Nanobody design against the Clostridium regulator Xre

The target is the HTH-type transcriptional regulator Xre from Clostridium.

Target sequence: MIKNNLKKLRGDLSQKTIADYVGITQQQYSNIERGDRIPSFGVALKLSHFFKKPIEEIFFTIIDNKQLSRTKRREAI

Starting nanobody, numbered sequentially along the chain: QVQLVESGGGLVQAGGSLRLSCTASGRTSSVDRMAWFRQAPGKERDRVSAILLHLGLPWYHDSVKGRFTISRDNAKNTVYLQMNSLKPEDTAVYYCAAREYEGDGTESDYAYWGQGTQVTVSS

All structures and outcomes here are computed predictions, and none has been confirmed by experiment.

The first variant is R33G, in the binder's CDR1. The starting design, which serves as the working design, has no reliable pose on the target, so R33 has no assignable partners. Removing its side chain is predicted to hurt binding. The variant cannot be placed reliably either, so contacts offer no explanation.

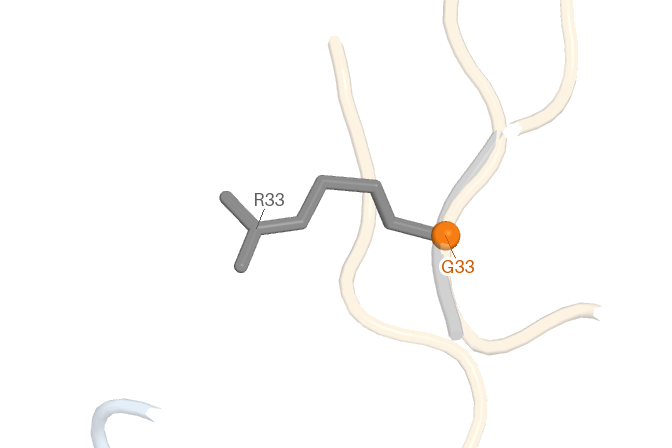
R33G with the old binder overlaid on the new pose and no target residue in range; close-ups show the old side chain in gray, the new one in orange and target residues in blue. In every panel, a dashed line is a polar contact in that particular model; the text counts only contacts that most of the models share.

L57V shortens a CDR2 leucine whose contacts are likewise unknown. The predicted effect on binding is about neutral, and the leucine stays. V57 rests against the target's F50, a sensible hydrophobic pairing that brings no clear gain.

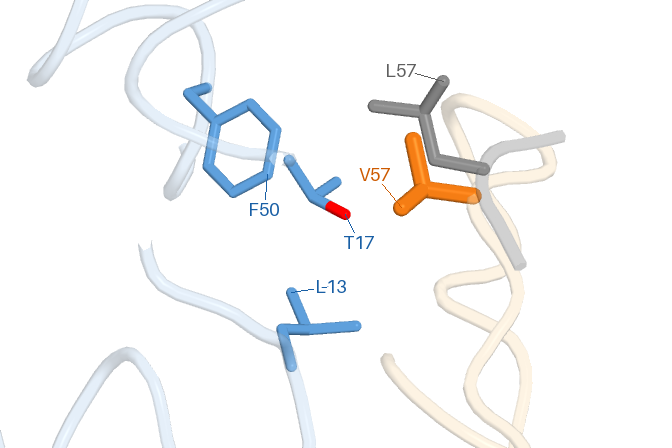
L57V with target L13, T17 and F50.

R33S replaces the CDR1 arginine, still without defined partners, with a small polar residue. With serine in the sequence, affinity is expected to be lower. The pose remains uncertain, though the losses with both glycine and serine suggest that arginine's length or charge is useful.

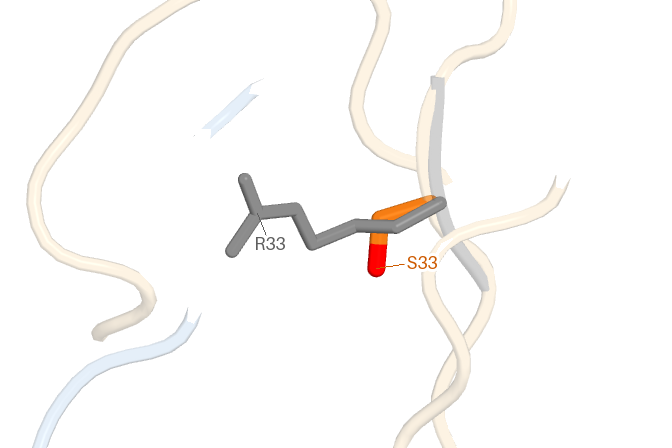
R33S, old binder overlaid on the new pose, with no target residue in range.

L52I moves the side-chain branch of a CDR2 leucine that has no established contacts. Given this mutation, the model expects diminished binding. The binder still finds no dependable position, leaving the cause open.

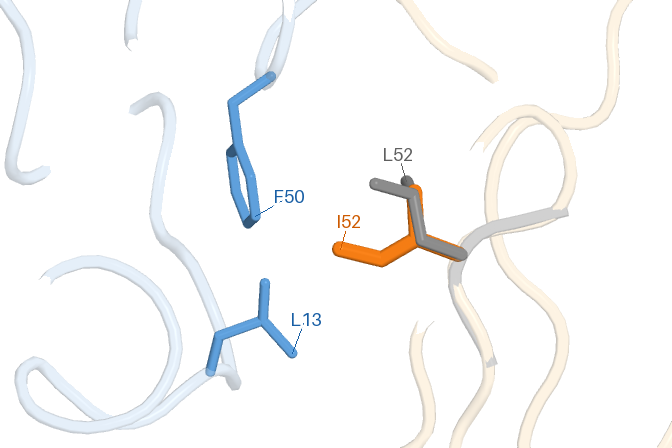
L52I, old binder overlaid on the new pose, with target L13 and F50.

H54V puts valine in place of a CDR2 histidine, also without known partners. In the prediction, this mutant looks like a step backward. Valine lacks the ring's ability to hydrogen bond, but there is no trustworthy pose to show whether that matters.

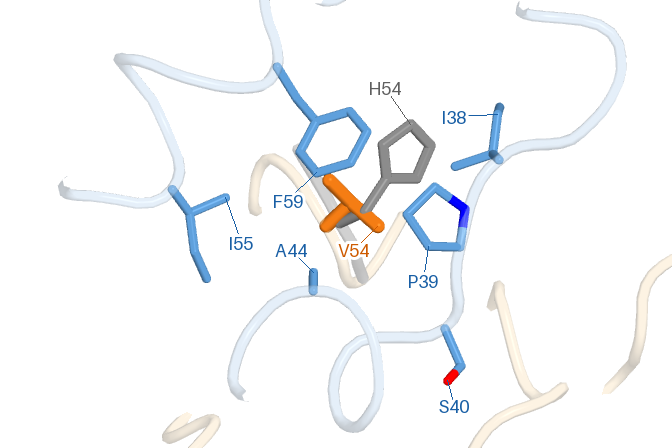
H54V, old binder overlaid on the new pose, with target residues including I38, P39 and F59.

D104E lengthens an acidic CDR3 residue with no assigned contacts. The mutation is predicted to neither help nor hurt binding much, and is not kept. The charge is the same and the pose is still unresolved.

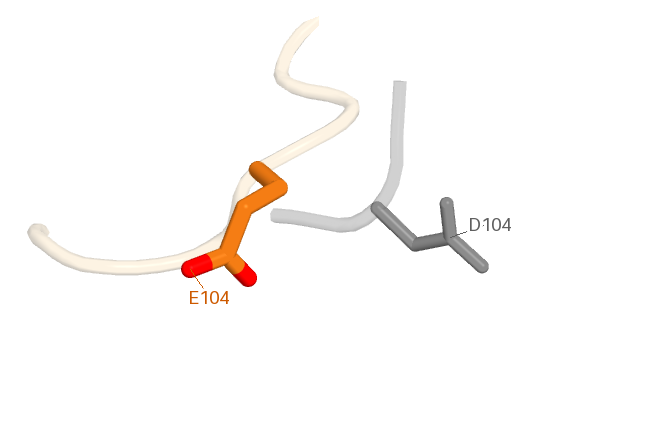
D104E, with no target residue in range.

L55I swaps another CDR2 leucine, its partners undefined so far, for its isomer. The computed effect on binding is unfavorable. The two residues are similarly hydrophobic, so shape may matter here, although the uncertain pose cannot confirm it.

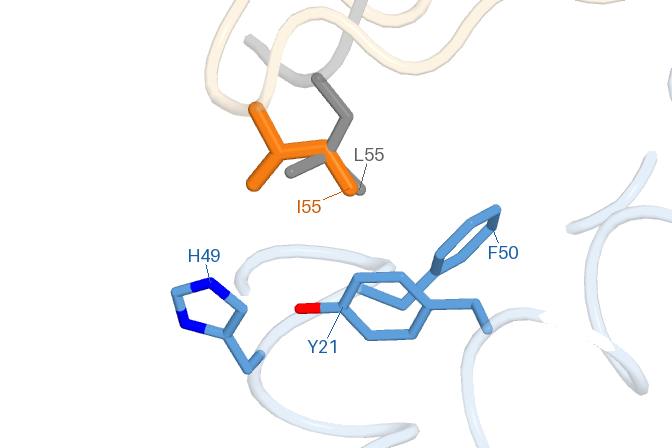
L55I with target Y21, H49 and F50.

H54L tries a larger aliphatic residue in place of the unplaced CDR2 histidine. Predicted affinity is lower, again with no reliable pose. As with valine, a purely hydrophobic side chain seems a poor substitute.

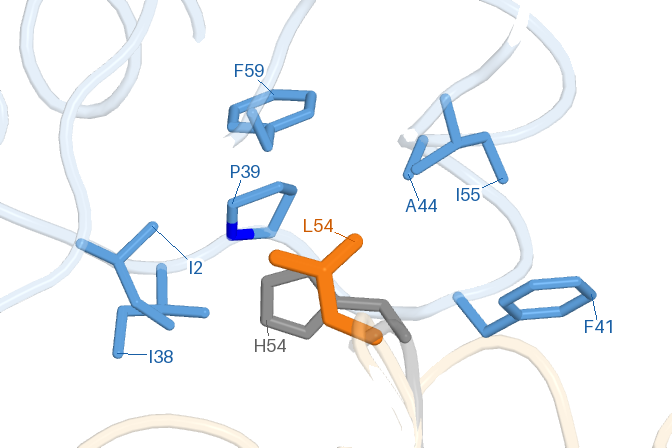
H54L, old binder overlaid on the new pose, with target residues including I38, F41 and F59.

G103T adds a side chain to a CDR3 glycine with no known contacts. The model expects weaker binding. Threonine may restrict a loop that needs glycine's flexibility, but the variant has no settled pose to test that idea.

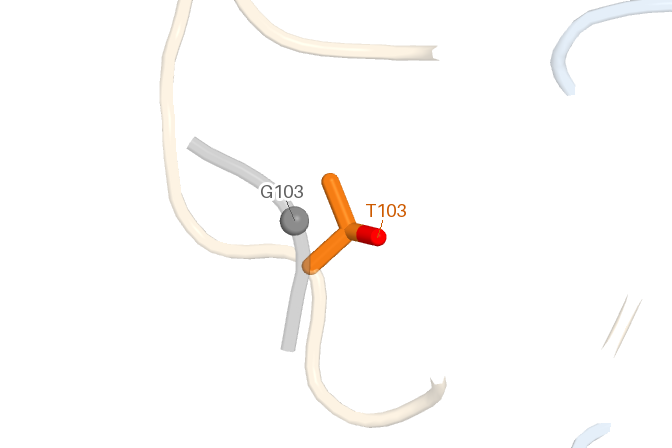
G103T, with no target residue in range.

W59E exchanges a bulky CDR2 tryptophan, without identifiable partners, for an acid. This mutant looks like a large improvement in predicted binding and becomes the working design. The binder now takes a defined pose, with E59 lying against target L13 and S14 and hydrogen bonding to the S14 backbone and the side chains of S14 and T17. A carboxylate is well suited to accepting bonds from a backbone NH and nearby hydroxyls, so it probably anchors the binder where this target loop meets a helix.

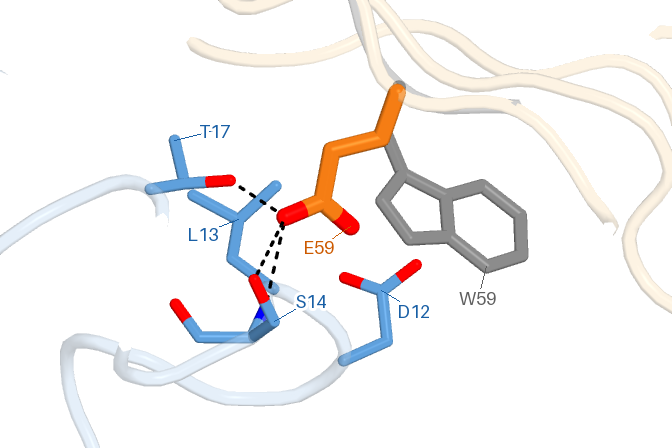
W59E, old binder overlaid on the new pose, with target D12, L13, S14 and T17.

E59L replaces that glutamate, and its bonds to target S14 and T17, with a hydrophobic residue of similar size. The mutation is predicted to hurt binding severely. The defined pose disappears, suggesting that filling the space is not enough without the polar bonds.

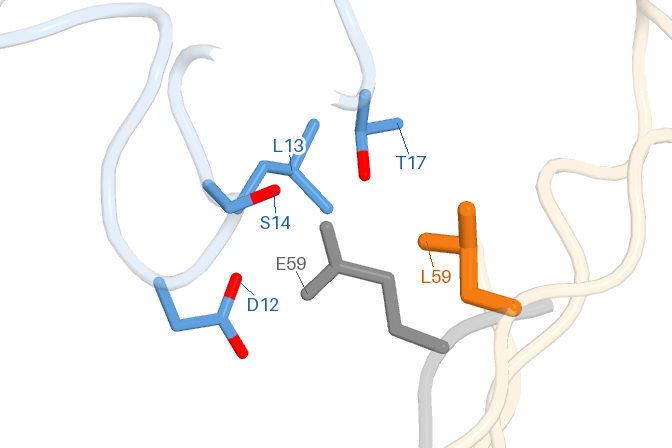
E59L with target D12, L13, S14 and T17.

H54E alters a histidine that, in the working design, hydrogen bonds to the backbone of target H49 and F50 and leans on target K52. The computed effect is strongly unfavorable, and the binder can no longer be placed with confidence. Despite the nearby lysine, an acid seems ill suited here, probably because it cannot donate a hydrogen bond to backbone carbonyls at the end of the target's helix.

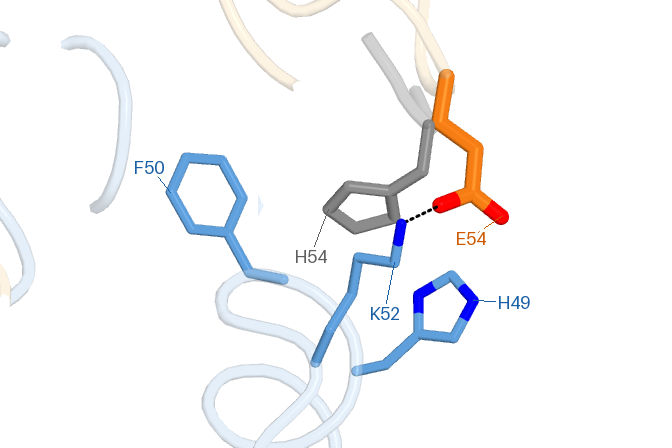
H54E with target H49, F50 and K52.

R99W changes a CDR3 arginine that hydrogen bonds to the backbone of target K8 and L9. With tryptophan in place, predicted affinity is higher, and the mutation joins W59E in the working design. W99 gives up those bonds and lies against target G11 and D12. Binder L57 also gains contact with target Y21, while binder Y101 shifts from target K52 to K53. The flat ring may fit well over the exposed glycine, though the gain could also come from these wider adjustments.

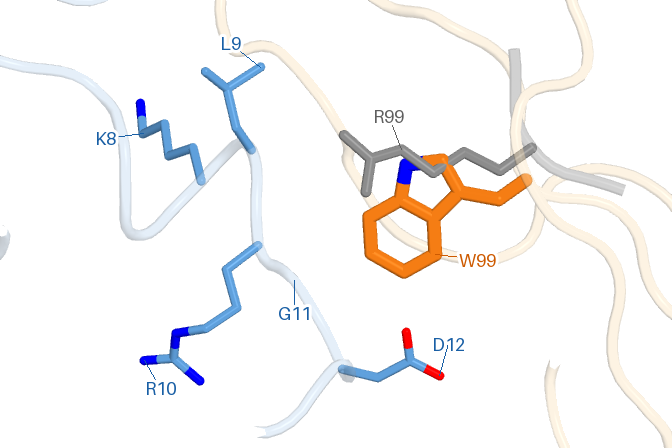
R99W with target K8, L9, R10, G11 and D12.

L55N makes a polar residue of the CDR2 leucine that sits against target Y21 and F50. The model expects greatly diminished binding. N55 only grazes the two rings, so the likely cost is lost hydrophobic packing. Together with the earlier isoleucine result, this suggests that both leucine's nonpolar character and its shape count.

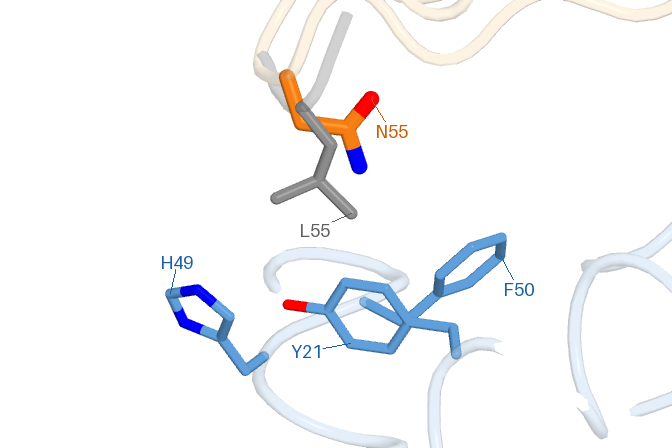
L55N with target Y21, H49 and F50.

E102G removes a CDR3 side chain that just brushes target K53. In the prediction, this looks like a wash, and the glutamate stays. G102 makes no consistent contact with the target, implying that the glancing approach to the lysine contributes little.

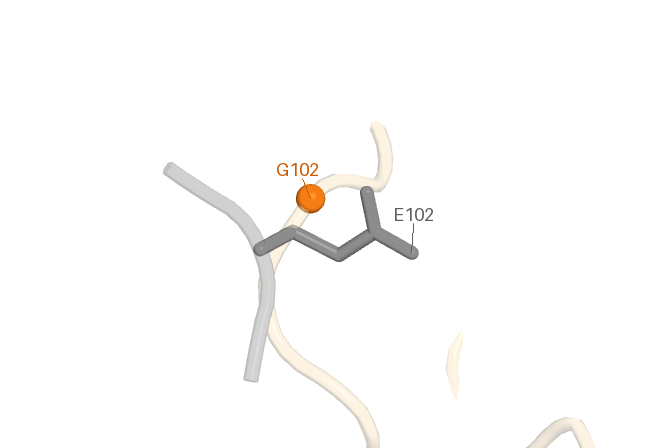
E102G, with no target residue in range.

H54N offers a smaller polar residue in place of the histidine that bonds to the target's H49 and F50 backbone and touches its K52. This is predicted to hurt binding. N54 keeps the K52 contact but loses the hydrogen bonds. Asparagine can donate such bonds, so histidine's reach and geometry probably matter too, consistent with the losses for valine, leucine and glutamate.

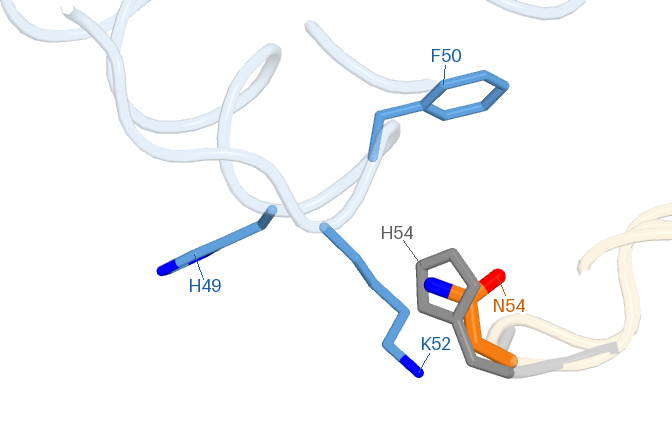
H54N with target H49, F50 and K52.

E59Q neutralizes the binder glutamate, which now touches target L13, S14 and T17 and hydrogen bonds to the latter two. The modelled effect is strongly unfavorable. Q59 still meets L13 and bonds to the S14 backbone and T17, but loses the bond to the S14 side chain and the close fit against S14 and T17. Since the shapes are nearly identical, the site appears to need a charged group with both oxygens able to accept hydrogen bonds.

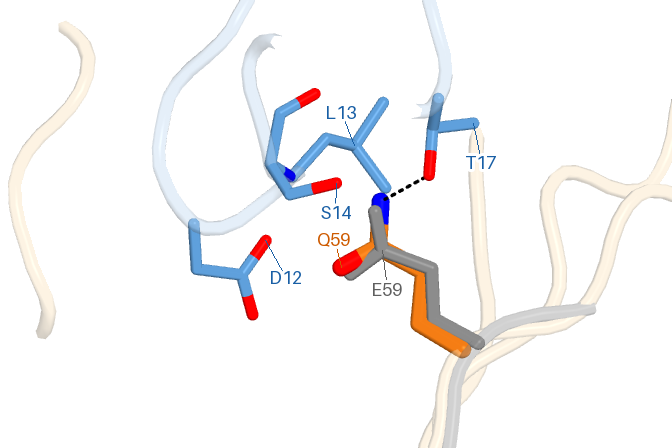
E59Q with target D12, L13, S14 and T17.

L52V trims a CDR2 leucine that presses against target F50. Affinity is expected to be higher, and the mutation is carried into the working design. V52 makes only light contact with target L13 and F50, so added packing does not explain the gain. A smaller residue may let its neighbors settle more closely. That would fit the lack of benefit from the larger isoleucine, although L52I was tried before the binder had a defined pose.

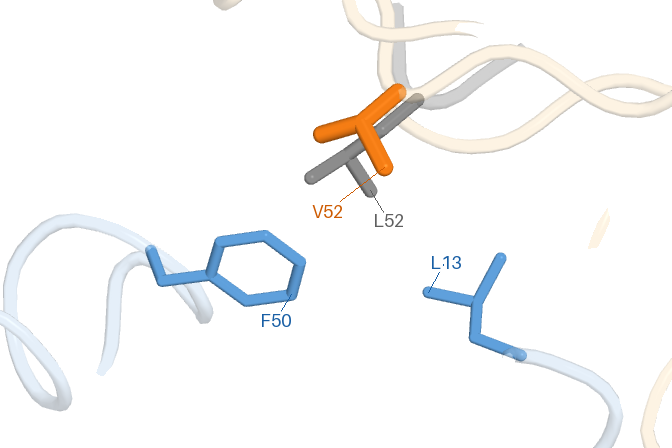
L52V with target L13 and F50.

E59W restores the original tryptophan in place of the glutamate that touches target L13 and bonds to S14 and T17. The model expects much weaker binding. W59 holds no lasting contact with the target, so the design appears to depend on the carboxylate even with R99W and L52V present.

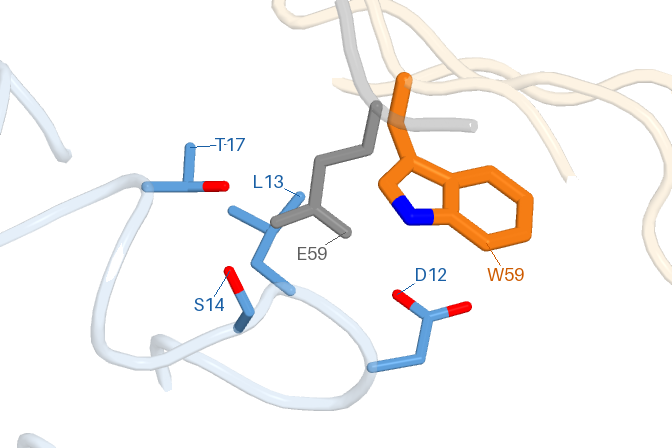
E59W with target D12, L13, S14 and T17.

The best design overall carries L52V, W59E and R99W. It has a confidently modelled interface and is predicted to bind far better than the start.

Final sequence: QVQLVESGGGLVQAGGSLRLSCTASGRTSSVDRMAWFRQAPGKERDRVSAIVLHLGLPEYHDSVKGRFTISRDNAKNTVYLQMNSLKPEDTAVYYCAAWEYEGDGTESDYAYWGQGTQVTVSS

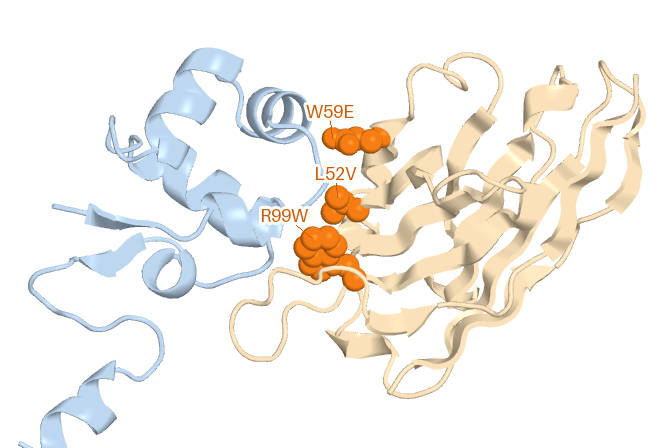
The final complex, with the target in pale blue, the binder in pale orange and the mutated side chains as orange spheres.

Above all, the predictions favor a glutamate at binder position 59, bonding to target S14 and T17. They also favor histidine at 54, reaching the target's H49 backbone, and leucine at 55, against target Y21 and F50. Binder L57 shares that aromatic patch, though valine was tolerated there in the starting design. A small valine is preferred at 52, and tryptophan at 99 over target G11.

Target D12 is another focus of the modelled interface, forming salt bridges with binder R33 and framework R47 and a hydrogen bond with binder Y110. R33 also bonds to the backbone of target L9 and R10, which may explain why the predictions prefer it to small residues. Binder D32 rests on target K52, and binder Y101 on target L9 and K53. Among these supporting positions, only 33 was varied.

The predictions argue against neutral or hydrophobic residues at binder position 59, aliphatic, acidic or shorter polar residues at 54, asparagine or isoleucine at 55, and shrinking R33. Isoleucine at 52 and threonine at 103 are also disfavored, on evidence from the starting design alone, while the mutations tried at 102 and 104 make little predicted difference.